The target, a phage morphogenesis protein from Neisseriaceae (possibly a single domain of it): MLELDVDLSAALGQLDGLADRVGQELRPATLAGAMLVRREAEERAPRSEAAHWFYSRRNKDGTAGRKYLFEPGSLKKAIYIRHIDENSLNGQREEYKIGWRKNPSNKGYVPYAHMVEYGTVRTPAQPFLRPAFDAMRKQAEQLIIERIKEAARGKDHY

The starting design, a 63-residue minibinder: MNYFPEIIVRKNKKGFEALRAILISEIEREGLTSEEVEKKFERLTEIFDPNRLFSVDIKLKEE

The site combined a strand edge with neighboring helices. The binder's first strand paired with target residues Q92 to I98, its two helices lay against the target helix bearing A11, L15 and L18, and its second strand followed the target from R130 to I148. All structures and outcomes here were computed by a predictive model, not measured, and real binding may differ.

## Round 1: Y3Q

Binder Y3, in the first strand, hydrogen-bonded through its backbone to target Y118. Set against the starting design, the Y3Q variant was predicted to bind about the same. Glutamine kept the bond, which presumably needed no aromatic ring. The starting sequence remained the working design, the one on which new mutations were made.

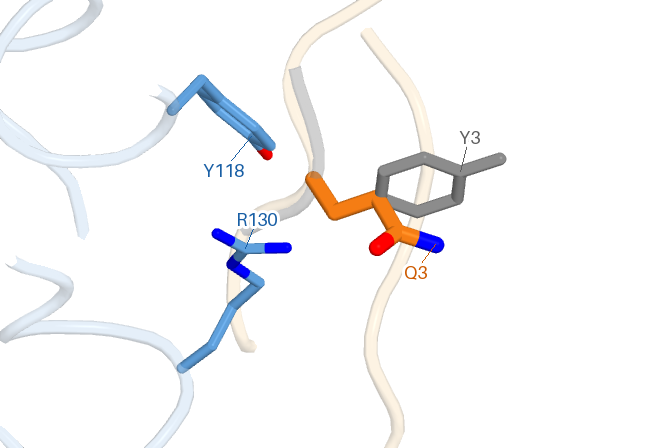
Y3Q near target Y118 and R130, with the old side chain gray, the new one orange and target residues blue. The close-ups each come from a single predicted structure, whose polar contacts are dashed; some don't hold up in repeat predictions, and the text doesn't count them.

## Round 2: M1I and R10E

Binder M1 grazed target Y118, while R10, in the first strand, lay against the like-charged target R93. With both mutations made, the binder was expected to bind about equally well. I1 remained peripheral and E10 formed a salt bridge with R93, but a few packing contacts elsewhere disappeared. Neither mutation was kept.

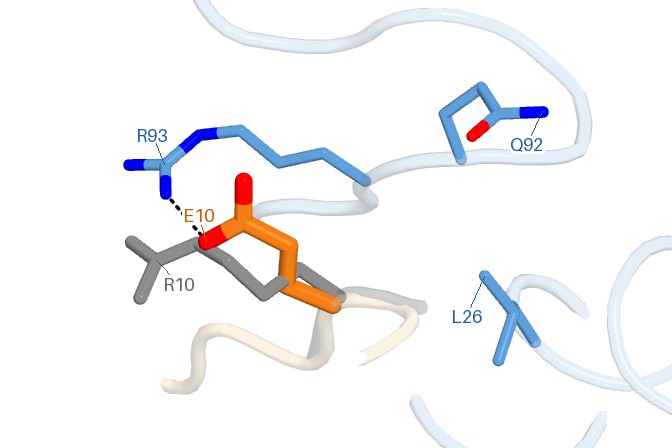
R10E near target L26, Q92 and R93.

## Round 3: E28I and N51S

Binder E28, in the first helix, only brushed target L8, and loop residue N51 had no stable contact. The double variant showed better predicted binding and became the working design.

I28 lightly touched target L4, and S51 target K149. Binder L23, V37 and P50 gained packing against target L15, A10 and K149, respectively, while I24 and T45 lost contacts. The benefit may have come from a resettling of the helices and loop, but it could not be assigned to either mutation.

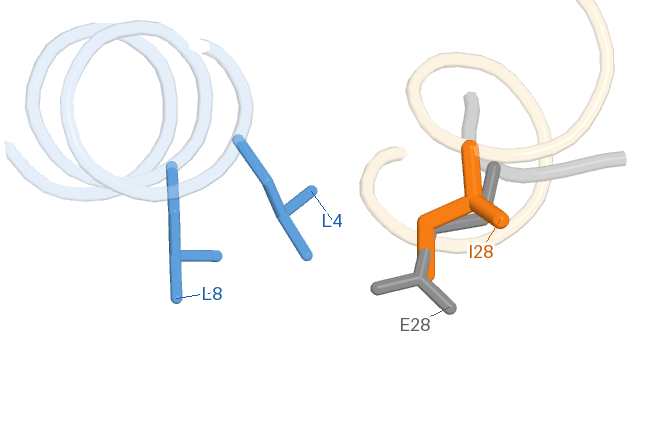
E28I near target L4 and L8.

## Round 4: E6R and R10E

In the first strand, binder E6 touched target K97 and the like-charged E95, and R10 rested on target R93. Compared with the working design, this variant had much the same predicted affinity. Both new residues formed salt bridges, R6 with E95 and E10 with R93, although R6 also approached the positive target R82. Pairing the charges brought no evident advantage, and both mutations were dropped.

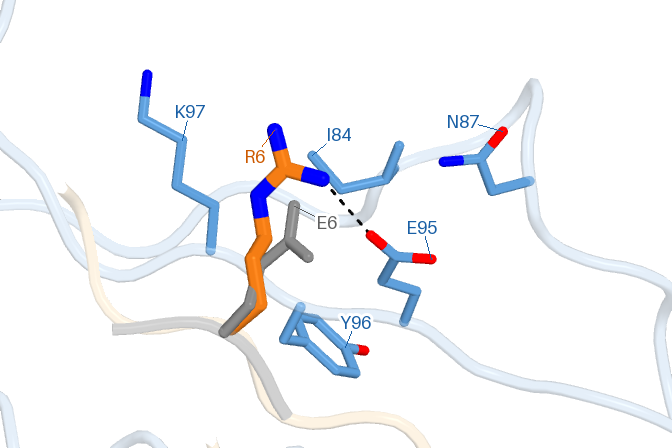
E6R near target I84, E95 and K97.

## Round 5: E38H and F54Y

Binder E38, in the second helix, skimmed target Q14, while F54, in the second strand, packed against target I145, I148 and K149. These mutations were predicted to make the binder bind worse, and were discarded.

H38 remained marginal. Y54 hydrogen-bonded to the backbone of I145 but lost K149, and binder L23, V37 and L53 each lost a contact. Accommodating a hydroxyl on this largely nonpolar surface may have shifted the binder, though an effect of H38 could not be excluded.

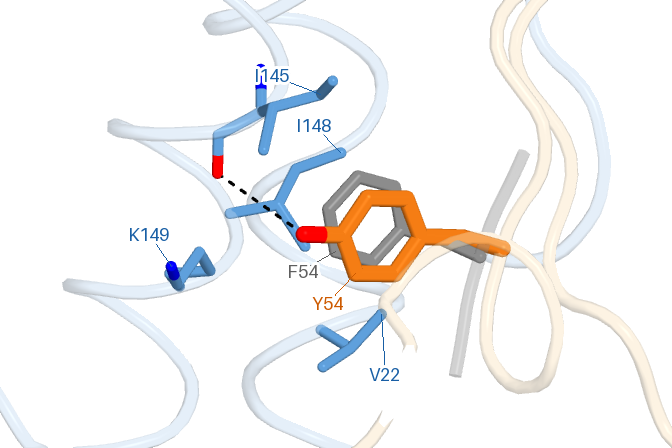
F54Y near target I145, I148 and K149.

## Round 6: F41L and F54L

Binder F41, in the second helix, covered target Q14, L15 and L18, and F54 covered I145, I148 and K149. The variant with two leucines showed poorer predicted binding and was set aside.

L41 retained all three partners, whereas L54 kept only I148. The smaller side chain probably covered the helix less fully. Together with round 5, this suggested a preference for phenylalanine at 54, although neither round changed that position alone.

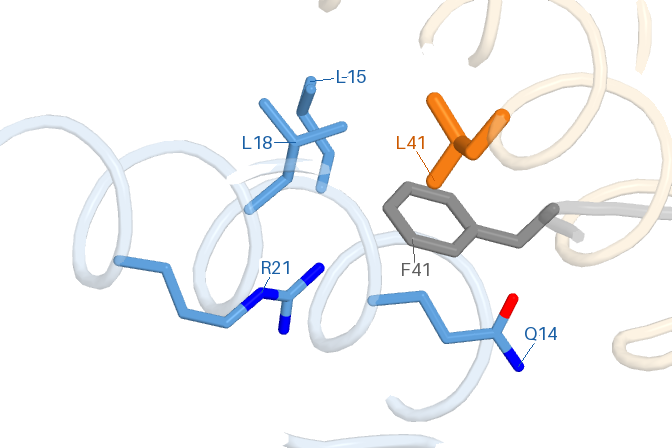
F41L near target Q14, L15 and L18.

## Round 7: V9T and F16S

Binder V9 paired its backbone with target E94 and packed against T30 and I144. F16, in the first helix, lay on target L18, A19 and V22. Relative to the working design, the variant was computed to bind more weakly.

T9 preserved the strand pairing and hydrogen-bonded to T30 but lost I144, and S16 merely grazed A19. Both mutations traded nonpolar surface for a hydroxyl, so reduced hydrophobic burial at either position could have explained the result. Neither was retained.

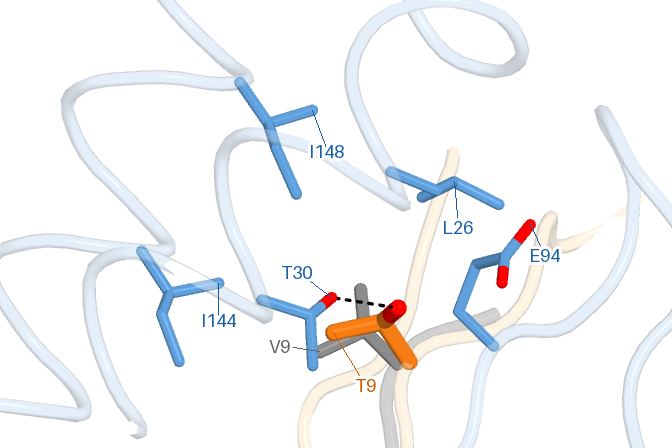
V9T near target T30, E94 and I144.

## Round 8: Y3F and V9Y

Binder Y3 made its backbone bond to target Y118, and V9 sat against target T30 and I144. With these two mutations, the binder was expected to bind far worse, and the pair was rejected.

The variant could not be placed reliably on the target, so there were no new contacts to interpret. Since position 3 had tolerated glutamine, the likelier cause was tyrosine crowding a space suited to valine, but V9Y was not tested alone.

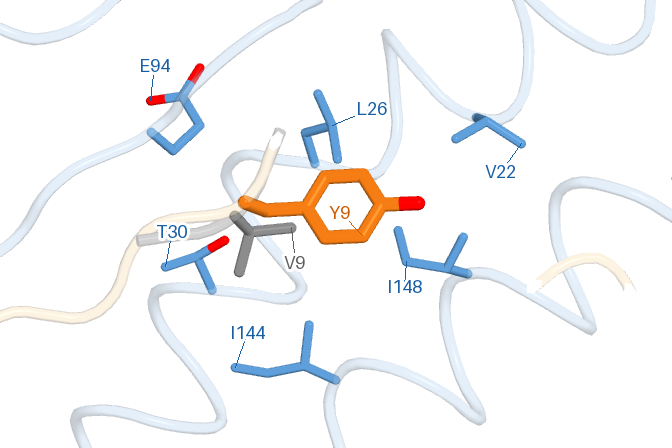
V9Y near target L26, T30, I144 and I148.

## Round 9: Y3E

This mutation placed a negative charge at binder Y3, the backbone partner of target Y118. The Y3E variant showed essentially unchanged predicted binding. The hydrogen bond survived again, suggesting that the side chain mattered little. The working design kept its tyrosine.

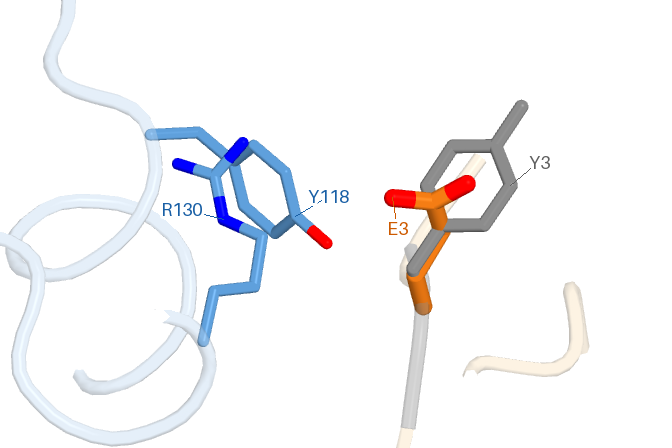
Y3E near target Y118 and R130.

## Round 10: P50L

Binder P50, in the loop before the second strand, packed against target K149. The P50L variant was predicted to bind more tightly than the working design, and replaced it.

L50 kept K149 and also reached target R153. Lysine and arginine carry their charges on long hydrocarbon stems, which leucine probably covered better than the compact proline ring. Removing proline may also have let the loop adjust.

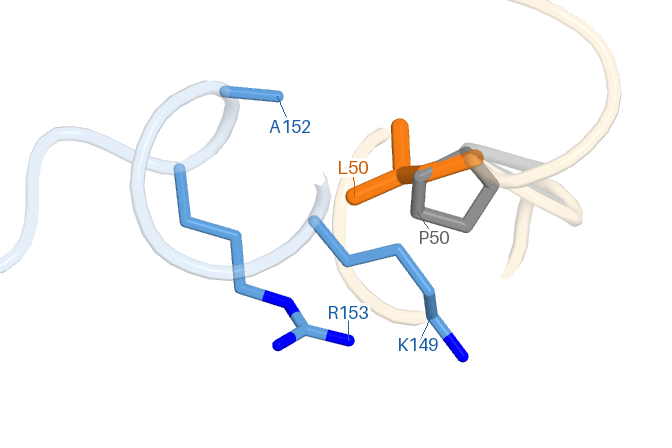
P50L near target K149, A152 and R153.

## Round 11: P5I

Binder P5 paired its backbone with target I98 and packed among V37, I98, L129 and F133. With P5I, the binder was expected to bind about as well as before.

Isoleucine kept all of these except V37. Nearby, binder N2 moved from target Y118 to W100 and K102, while F4 lost G99 and W100. These exchanges may have balanced out, and proline stayed.

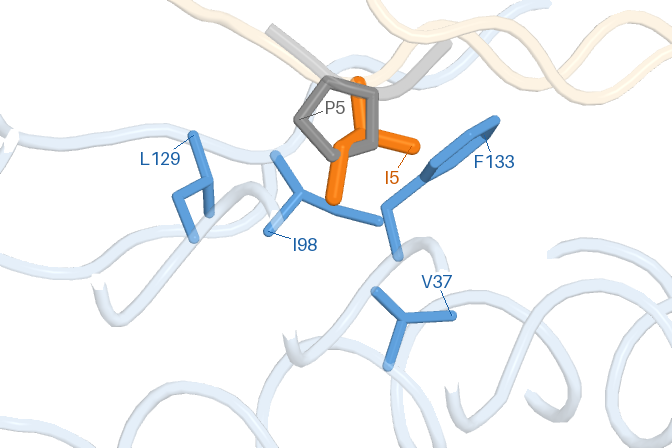
P5I near target V37, I98, L129 and F133.

## Round 12: R10E

Binder R10, resting on target R93, was now mutated alone. The R10E variant showed no clear change in predicted binding and was not adopted. The salt bridge with R93 formed again. Charged groups give up favorable contacts with water when they pair, which may have offset the attraction.

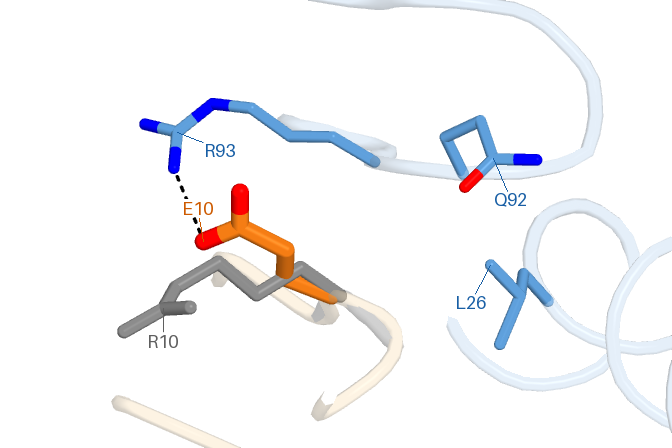
R10E near target L26, Q92 and R93.

## Round 13: P5V and E38S

Binder P5 occupied the nonpolar patch around target I98, and E38 lightly touched target Q14. The variant and the working design had similar predicted affinities, so neither mutation was kept.

V5 preserved all of proline's partners, S38 hydrogen-bonded to Q14, and binder N2 and F4 shifted as in round 11. The patch appeared to accept several compact nonpolar side chains.

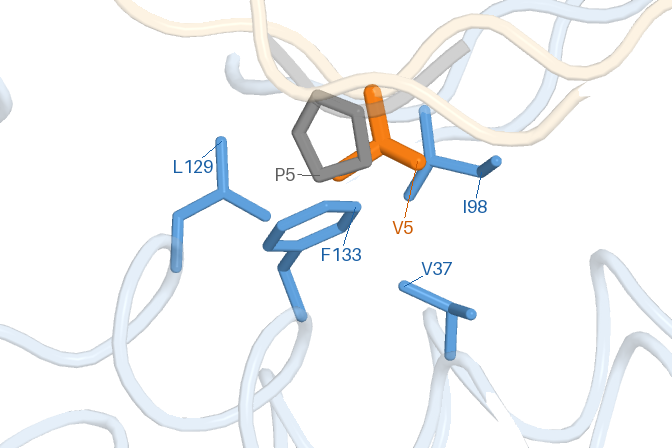
P5V near target V37, I98, L129 and F133.

## Round 14: E6R

Binder E6 lay against the like-charged target E95. With E6R alone, the binder was predicted to bind equally well, or nearly so. R6 formed a salt bridge with E95 and packed against target I84 and K97. These added contacts did not explain the flat result, and the mutation was not kept.

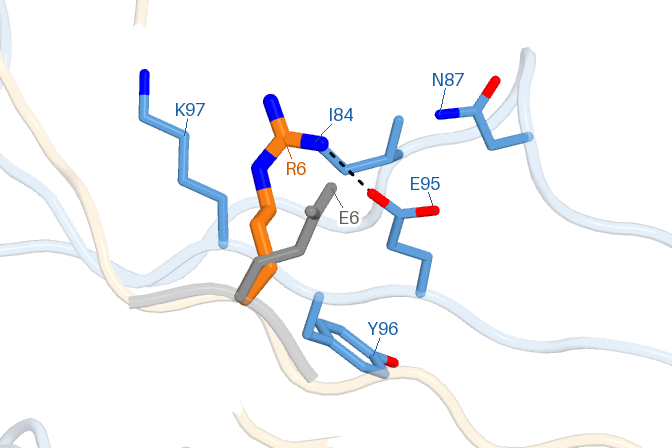
E6R near target I84, E95 and K97.

## Round 15: E6K

Lysine offered another positive replacement for binder E6, beside target E95. The E6K variant showed about the same predicted binding, and glutamate stayed. K6 bridged to E95 and touched K97. With both an acidic and a basic target residue nearby, either charge at position 6 may have met a mixture of attraction and repulsion.

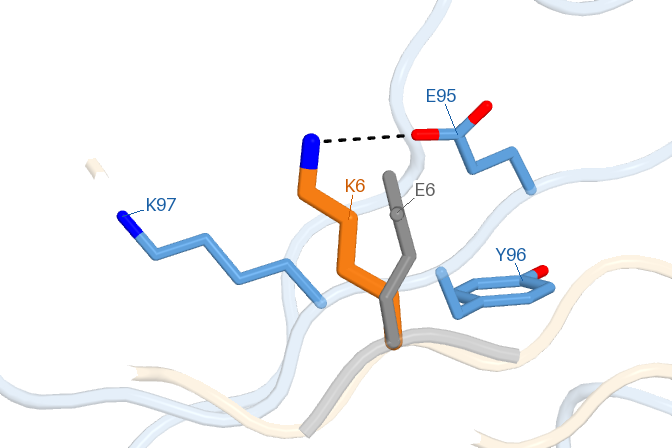
E6K near target E95, Y96 and K97.

## Round 16: P5V and K11I

Binder P5 packed around target I98. K11, in the same strand, paired with target Q92, touched V22 and hydrogen-bonded to the backbone of A19. Against the working design, the variant was computed to bind about the same.

V5 behaved as before. I11 kept the strand pairing but exchanged A19 and V22 for packing on target L26 and Q92, apparently an even trade. Neither mutation was carried forward.

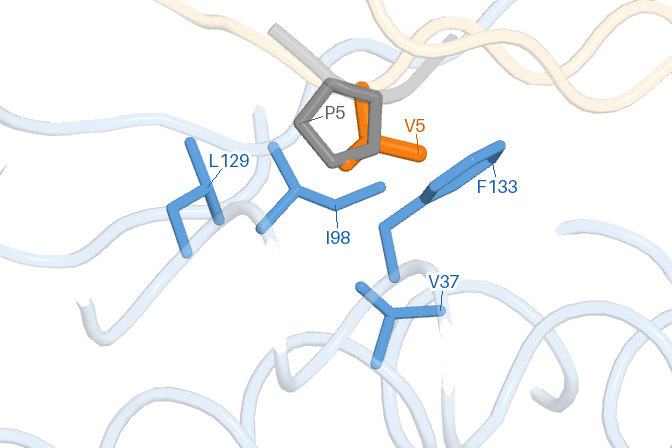
P5V near target V37, I98, L129 and F133.

## Round 17: S55D

Binder S55, in the second strand, had no lasting contact with the target. With S55D, binding was expected to stay much as it was. Aspartate found no partner either, probably because the position faced away from the interface, and serine was retained.

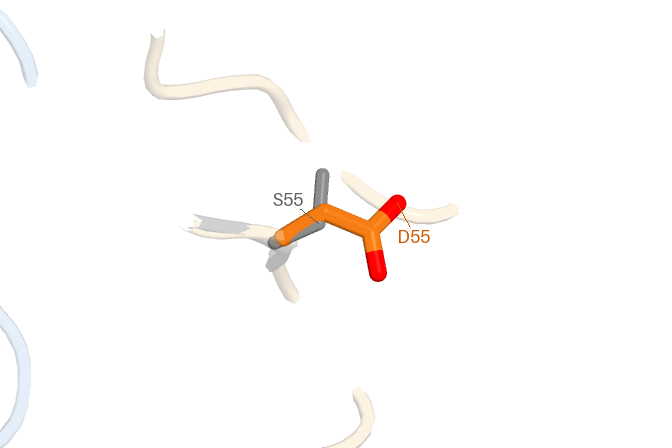
S55D, with no target residue close enough to be drawn.

## Round 18: R10Y and S34M

Binder R10 lay on target R93, and S34, in the second helix, brushed target D7 and A10. The double variant showed little difference in predicted binding. Y10 still rested on R93 and M34 remained at the rim, so the new side chains seemed to add little. Neither was kept.

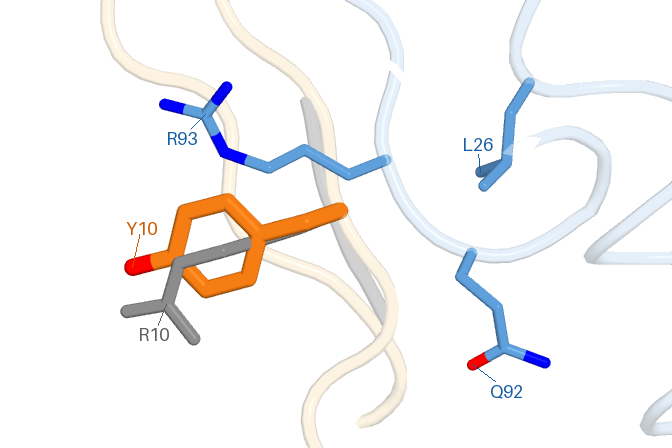
R10Y near target L26, Q92 and R93.

## The final design

The best design came from round 10 and carried E28I, N51S and P50L. It was predicted to bind far better than the starting design, with a confidently modelled interface.

Its sequence: MNYFPEIIVRKNKKGFEALRAILISEIIREGLTSEEVEKKFERLTEIFDLSRLFSVDIKLKEE

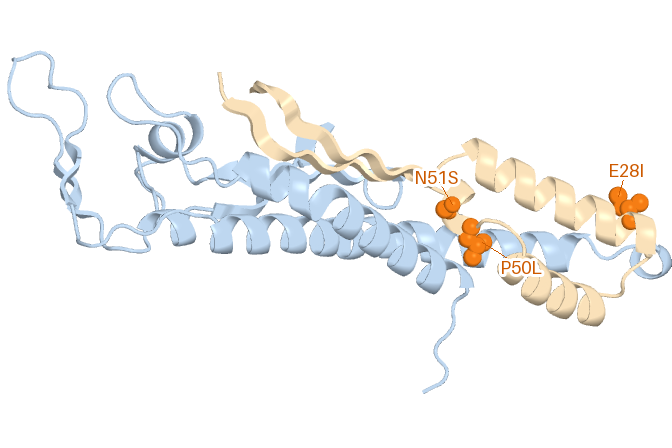
The final complex, with the target pale blue, the binder pale orange and the side chains that differ from the start shown as orange spheres.

The predictions favored a binder that paired a strand with target Q92 to I98, through binder positions 5, 7, 9 and 11, and covered the adjacent helices with nonpolar side chains. Position 5 accepted proline, valine or isoleucine. The favored designs held a small nonpolar valine at 9 against target T30 and I144, phenylalanines at 16 and 41 along the helix bearing L18, and phenylalanine at 54 over I145 and I148. Leucine at 50, against target K149 and R153, was the only predicted gain traced to a single mutation, while I28 and S51 helped as a pair. Binder F4, I7, V56, I58 and L60 supplied further packing but were never varied.

The predictions argued against a bulky or polar residue at 9, a small polar one at 16, and shrinking or hydroxylating F54, although all of this evidence came from paired mutations. Salt bridges at 6 and 10, and new charges at 3 and 55, brought no clear benefit. On this target, the models favored well-fitted nonpolar packing over added charge pairing.